The target is a PAS domain S-box protein from Chloroflexota, or possibly one domain of it.

Target sequence: MNLHGKGQATEKSPYDASNELYQALFEQAADGIFIADAQGKYVEVNRCGCEMLGYTREEILALSMADLIPDEDVPLELDTLRASGTLLKERRLRCKDGRLLPVEISARVATASIRVTRIATCD

Starting nanobody binder, numbered sequentially: QVQLQESGGGLVQAGGSLRLSCAASGSISDFSRVGWYRQAPGKEREFVAAIQRFGVLEYADSVKGRFTISRDNAKNTVYLQMNSLKPEDTAVYYCAVRDLGAQRYNYWGQGTQVTVSS

Computed backbone of the complex, before any changes:
């Protein structure tokens, strides 16, 4: 008889349930959601964000916001975003397969080092 | 700190080909981008081609289909194969790298002259 692992607590605490709901809503959002630190390095991305660009989550977390901007396009200016606190801008992002994906970026600066970048698929 | 050395420039007739090389003193697989820029007299430096992390390639529209960027990690070298050269391609070509996390290219070579005669 093979015994594998002992059962963990099977009922979720209210904290665990709330965290799981947050993760589901984040992952299932229809828009790509990207969160970066103060230097623009990605710290989170949802499923849509990964799928729209053709990257895995682990690959996105190895990139910065500037890495997705084509070298021919106007560079990302984090100082400008910090000064205004919000940004709505049309851009092209480079997908992993080399495609340019037109997007509308709605970005907001959070306090602390956390940034929320929302990328909606639009033309 | 990384040092970059370009080679392979020269004079070529329109329609000809050249291959530029960029030898790096450090590993180029650890940078976010490795690429080529060029500058003609009296003009601003402009993007030519880059290899990004995970092997993503980017080309300026003016060189697509004619230029090919590649790298040899064992030799720590980046190449730019330039075919179907035009007089408009005449410029000093610079190899450049961008560190992980940097917003701009922060290491540059000294440049190699490419001259395309009509």

Every structure and binding outcome described here is a computational prediction, not a measurement.

The first mutant carries Phe54Lys in the binder's CDR2, where the phenylalanine rests against the target's Glu59, Ala62 and Leu63. The predicted verdict is a severely impaired binder. No reliable bound arrangement emerges. Although lysine could in principle pair with Glu59, it is probably a poor substitute for a flat ring covering nonpolar surface. The starting design remains the current lead.

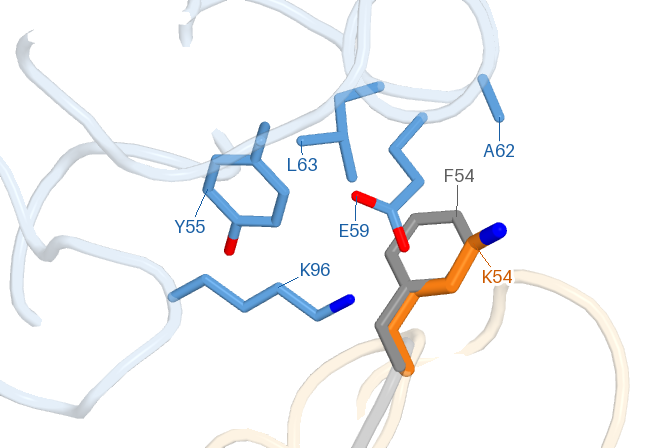
Phe54Lys is overlaid on the earlier pose near target Glu59, Ala62 and Leu63, with the old side chain gray, the new one orange and target residues blue. Throughout, dashed lines are the polar contacts of just the one model drawn; the text goes by what most predictions agree on, which may be fewer bonds.

Phe54Gly removes that same ring, while Gln103Phe replaces a CDR3 glutamine lying against target Leu78. With both installed, the binder is expected to be far inferior. Its position on the target becomes uncertain. Glycine would leave the surface around Leu63 uncovered, but either change could be responsible.

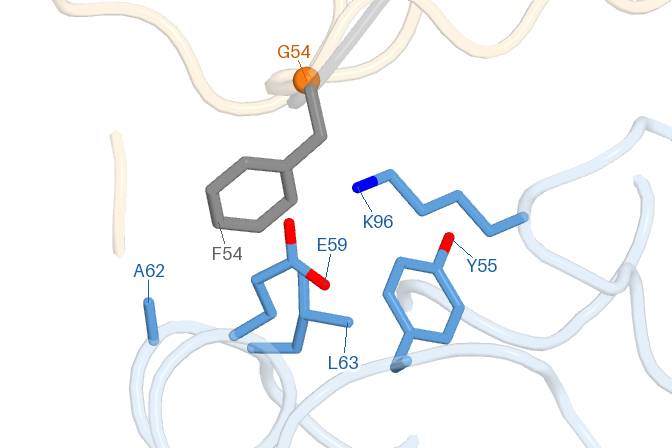
Phe54Gly is overlaid on the earlier pose beside target Glu59, Ala62 and Leu63.

Next come Val56Phe and Tyr105Trp. The valine, in CDR2, touches target Arg94 and Lys96, and the tyrosine, in CDR3, lies against target Asp71 and hydrogen-bonds to it. Modelled binding drops sharply, and the mutant has no dependable pose. Both side chains grow and the tyrosine hydroxyl disappears, so crowding and a lost hydrogen bond are both plausible causes.

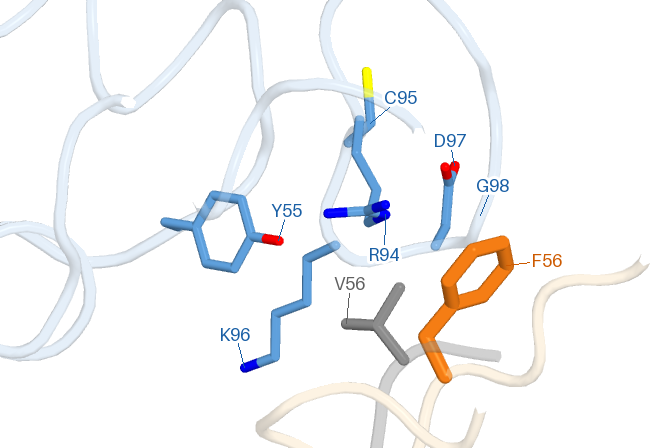
Val56Phe is shown with target Arg94 and Lys96.

Gln52Leu and Arg53Lys alter neighbors in CDR2. The glutamine only grazes target Asp67 and Arg94, while the arginine hydrogen-bonds to the backbone of target Ala62. Predicted binding after these changes is improved. Leu52 is just as loosely engaged, and Lys53 trades the hydrogen bond for contact with target Leu63. Elsewhere, binder Arg33 loses its bond to the backbone of target Ala66, and binder Glu58 no longer presses against Asp71. The contacts do not clearly explain the gain, and neither change can take sole credit. This mutant becomes the current lead.

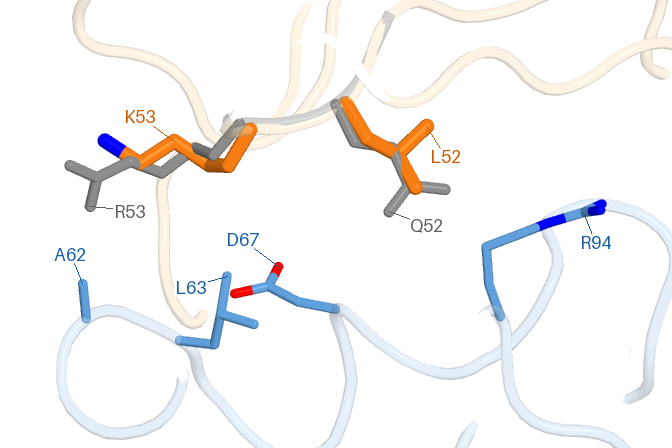
Gln52Leu and Arg53Lys appear among target Ala62, Leu63, Asp67 and Arg94.

Lys53Phe replaces the lysine that now lies along target Leu63. The computed verdict is a much poorer binder, with no trustworthy placement. A ring might seem a natural partner for leucine, but target Asp67 is also nearby. Arginine and lysine both work here, which suggests a preference for a flexible, positively charged side chain.

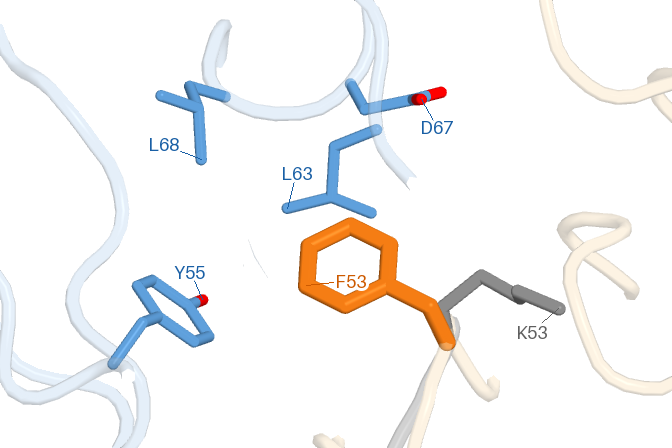
Lys53Phe is drawn near target Tyr55, Leu63, Asp67 and Leu68.

Gln103Glu puts a negative charge on a residue that, in the current lead, merely brushes target Ala66, Leu76 and Leu78. With it installed, the binder is predicted to be about equivalent. The glutamate settles against Leu76, but it has much the same shape as glutamine and gains no charged partner, which may be why little changes. The current lead stays.

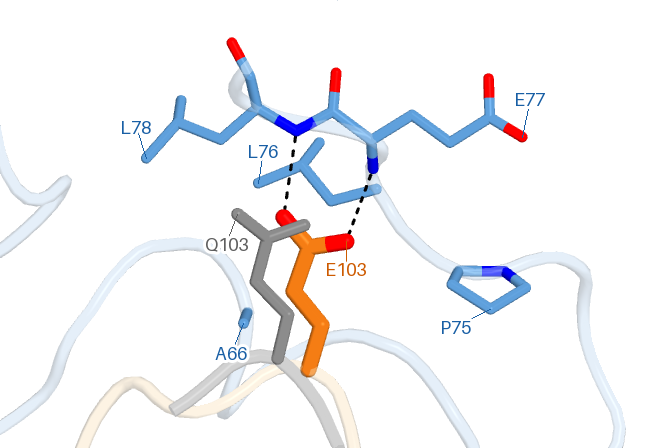
Gln103Glu is shown beside target Ala66, Leu76 and Leu78.

The next mutant combines Ser32Gln in CDR1 with Tyr105His. The serine hydrogen-bonds to target Asp67, and the tyrosine to target Asp71. Binding falls steeply in the model, leaving no credible pose. Both replacements can donate hydrogen bonds, but glutamine is longer than serine and histidine shorter than tyrosine, so either could miss its aspartate.

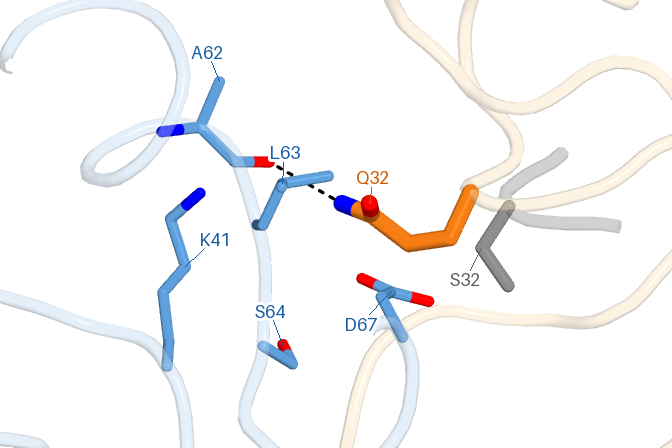
Ser32Gln is shown near target Ser64 and Asp67.

Asp30Arg reverses the charge of a CDR1 residue with no consistent target contact, and Gln103Glu again replaces the lightly engaged glutamine. Binding after the pair is predicted to be essentially unchanged. Arg30 finds no regular partner either, and Glu103 meets target Leu76 as before. Positive charge apparently offers little this far from the acidic residues of the interface. The mutant is not kept.

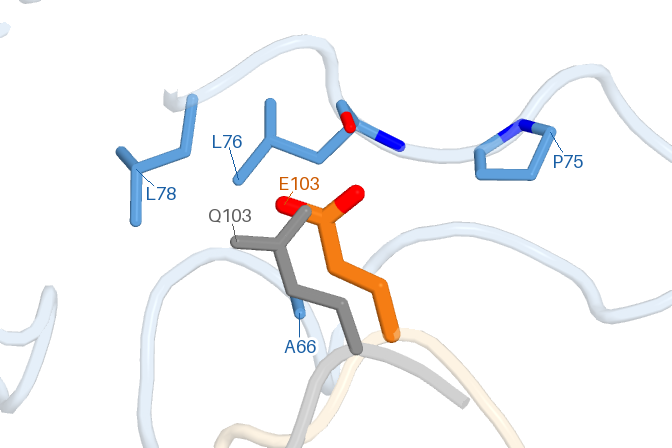
Gln103Glu appears with target Ala66, Pro75, Leu76 and Leu78.

Gln103Trp puts a large ring system where glutamine skims target Ala66, Leu76 and Leu78. The predicted verdict is an impaired binder. Yet the tryptophan lies against all of these, reaches target Gly40 and Met65, and hydrogen-bonds to the backbone of target Gln39. These contacts do not account for the decline, although fitting such bulk might strain the loop. A broader footprint need not mean a better design.

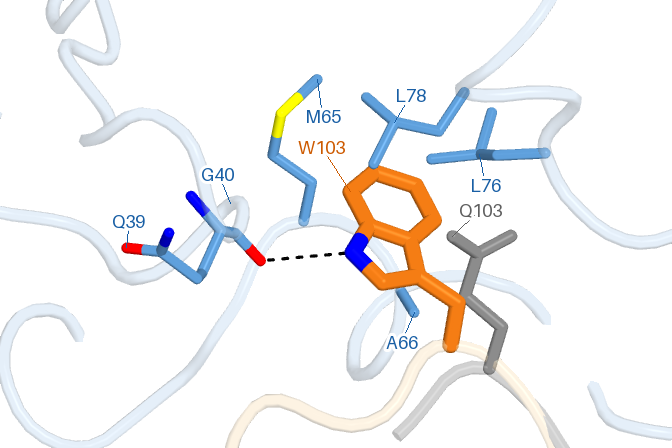
Gln103Trp is drawn among target Gln39, Gly40, Met65, Ala66, Leu76 and Leu78.

Ser32Glu changes the serine bonded to target Asp67, and Glu58His changes a well-connected CDR2 residue. Glu58 forms a salt bridge with target Arg94 and hydrogen-bonds to the backbone of target Asp71, despite lying near that residue's like charge. With both installed, the binder is expected to be far weaker. No convincing complex forms. Glu32 could repel Asp67, and histidine cannot reproduce the salt bridge, so there are two likely culprits.

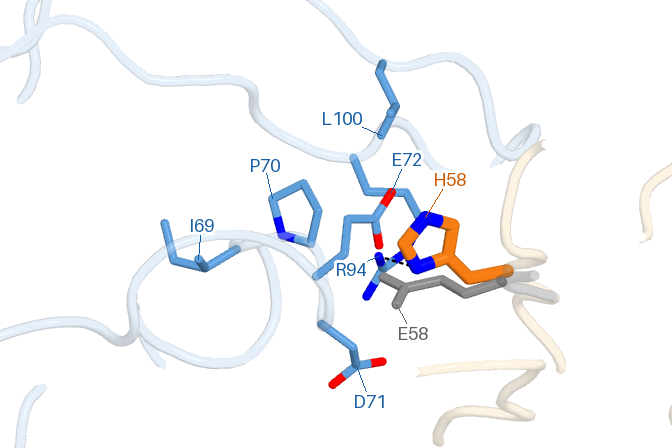
Glu58His is shown near target Pro70, Asp71 and Arg94.

Phe54Trp enlarges the ring that, in the current lead, covers target Tyr55, Glu59 and Leu63. Modelled binding drops greatly. The tryptophan touches the same residues, so the contacts alone give no reason. Taken with the lysine and glycine mutants, the result suggests that this site suits phenylalanine's particular size and shape, and that being aromatic is not enough.

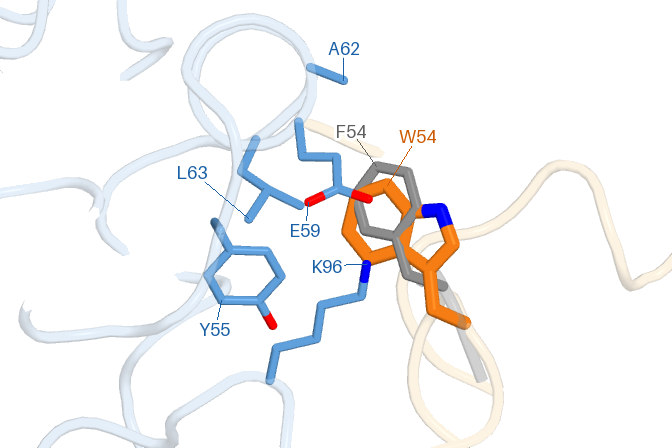
Phe54Trp is shown beside target Tyr55, Glu59 and Leu63.

Ala50His and Gln103Tyr introduce rings at two lightly engaged positions. The alanine, in CDR2, just reaches target Asp71, and the glutamine sits at the edge of target Ala66, Leu76 and Leu78. Predicted binding after these changes is greatly reduced, and the pose is unresolved. Histidine may crowd the binder residues gathered around Asp71, though the tyrosine could also contribute.

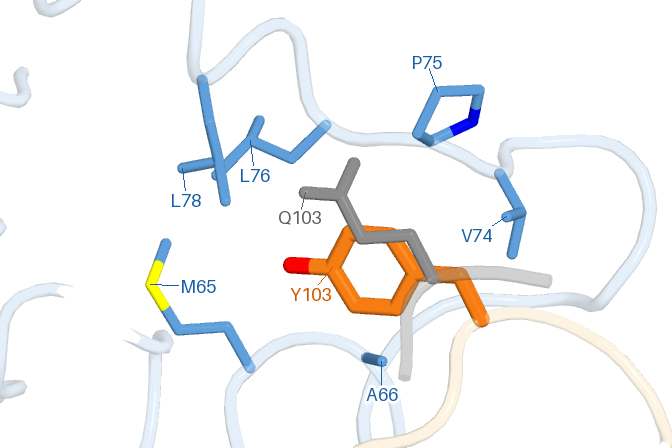
Gln103Tyr is drawn near target Ala66, Leu76 and Leu78.

Val56Met lengthens the side chain nestled against target Arg94 and Lys96. The computed verdict is a badly impaired binder, with no well-defined docking position. Methionine is also nonpolar, so shape is the likelier issue. Compact, branched valine may fit against the stems of these basic residues in a way that neither methionine nor the earlier phenylalanine can.

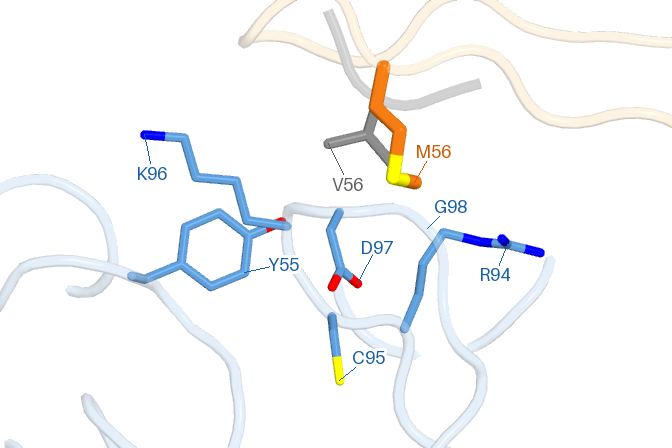
Val56Met appears with target Arg94, Cys95 and Lys96.

Ser32Arg replaces the hydrogen-bond donor to target Asp67, while Glu58Gln neutralizes the salt-bridge partner of target Arg94. With these installed, the binder is predicted to be far inferior. Its placement is again unreliable. Arginine complements Asp67 in charge but may be too long, and glutamine keeps glutamate's shape while giving up its attraction to Arg94. The two effects cannot be separated.

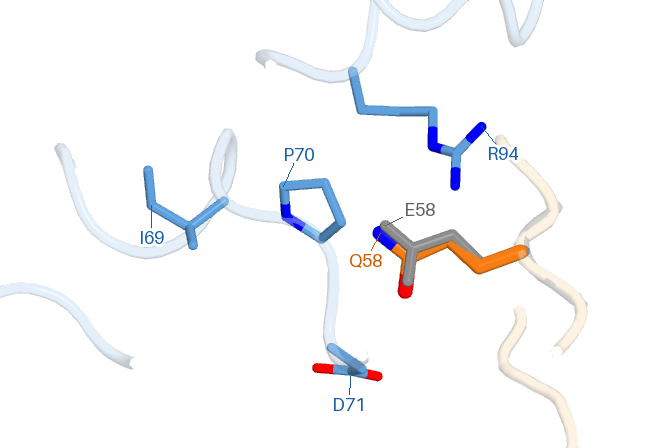
Glu58Gln is overlaid on the earlier pose near target Pro70, Asp71 and Arg94.

Leu100Pro joins Gln103Glu in CDR3. The binder's leucine makes only glancing contact with target Ala62, Leu63, Ser64 and Asp67, as the glutamine does with Ala66, Leu76 and Leu78. Binding rises, according to the model. Pro100 has no lasting target contact, while Glu103 rests against Leu76 and now hydrogen-bonds to the backbone of Leu78. Since Gln103Glu alone makes little difference, the proline appears to matter, perhaps by restricting the loop so that the glutamate is better placed. Both changes enter the current lead.

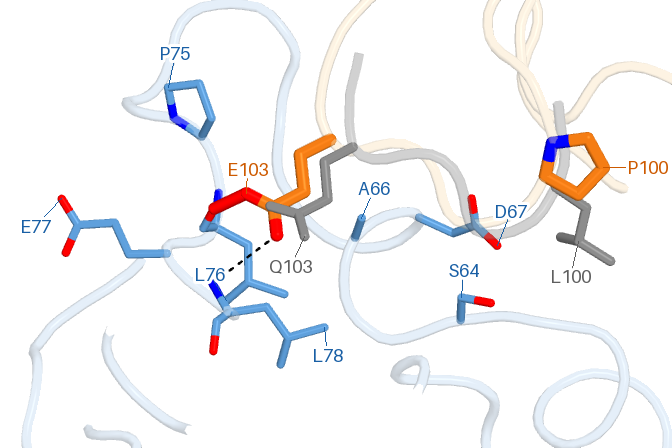
Leu100Pro and Gln103Glu are shown with target Ser64, Asp67, Leu76 and Leu78.

Ala102Leu enlarges a CDR3 residue that scarcely reaches target Ala66. Predicted binding afterward is about the same. The leucine is equally peripheral, so its extra nonpolar surface probably goes unused. Binder Arg98 gains a salt bridge with target Asp67, and Glu103 a hydrogen bond to the backbone of Leu76, without a clear overall benefit. Alanine is retained.

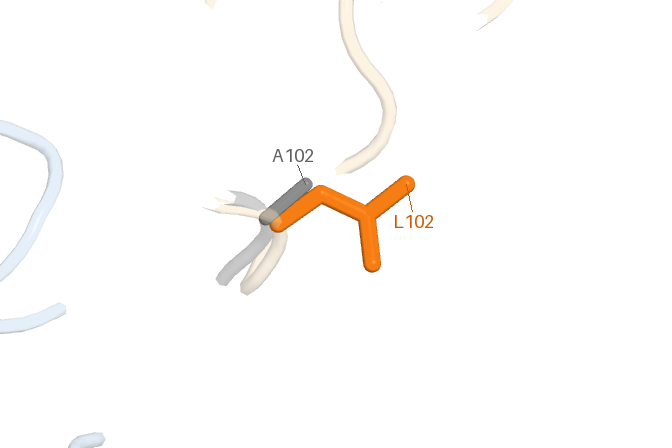
Ala102Leu is shown with no target residue close enough to draw.

Ala50Ser adds a hydroxyl to the small side chain at the fringe of target Asp71. The predicted verdict is an improved binder. Ser50 hydrogen-bonds to Asp71, while binder Leu52 now lies against target Arg94 and binder Glu58 against target Pro70. Serine likely succeeds by supplying a donor with very little added bulk, unlike the histidine tried earlier. This mutant becomes the current lead.

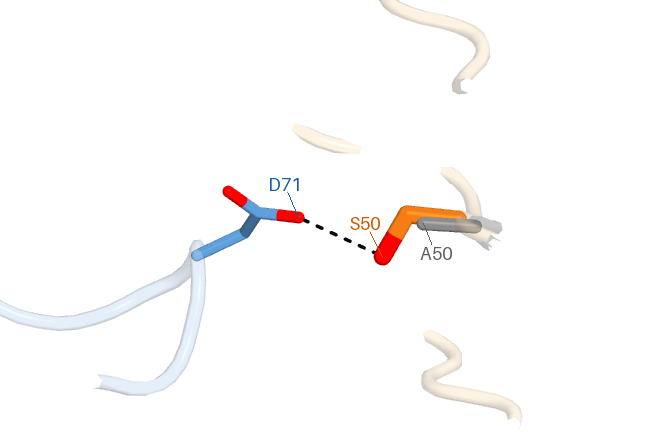
Ala50Ser is shown beside target Asp71.

The best design overall therefore carries Ala50Ser, Gln52Leu, Arg53Lys, Leu100Pro and Gln103Glu. It is predicted to bind far better than the starting nanobody, and its interface is modelled with confidence.

Final sequence: QVQLQESGGGLVQAGGSLRLSCAASGSISDFSRVGWYRQAPGKEREFVASILKFGVLEYADSVKGRFTISRDNAKNTVYLQMNSLKPEDTAVYYCAVRDPGAERYNYWGQGTQVTVSS

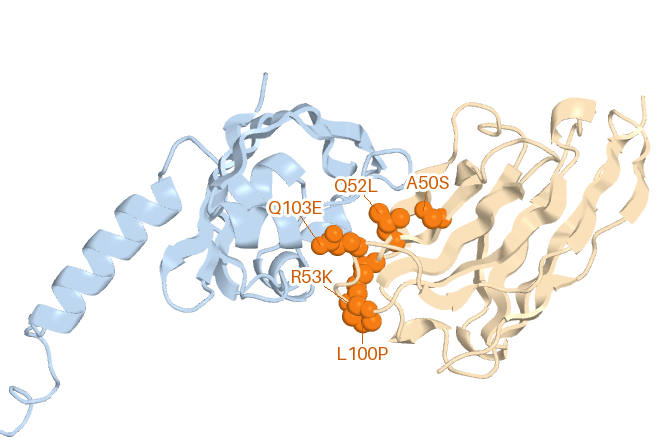
The final complex shows the target in pale blue and the binder in pale orange, with side chains that differ from the start as orange spheres.

Against this target, the predictions favor surrounding its loop residue Asp71 with positive charge and well-placed hydrogen-bond donors. Binder Arg33 supplies a salt bridge and also bonds to the backbone of target Ala66, Asp67 and Ile69. Binder Ser50 and Tyr105 contribute hydroxyls, and framework Phe47 lies against Asp71 and Glu72.

In CDR2, the favored pattern is phenylalanine at 54 over target Tyr55, Glu59, Ala62 and Leu63, with a flexible, basic residue at 53. Target Arg94 is met by nonpolar Leu52, compact Val56 and acidic Glu58. In CDR3, the models prefer Pro100 together with Glu103, which engages target Leu76 and Leu78, while binder Arg104 rests against target Pro75.

The predictions argue against replacing Phe54, lengthening Val56, or placing a large ring at 53 or 103. Ser32, Glu58 and Tyr105 also seem best left alone, though that evidence comes only from paired changes. Positions 30 and 102 show little to gain from the changes tried. Overall, the models favor small, closely fitting adjustments over added bulk.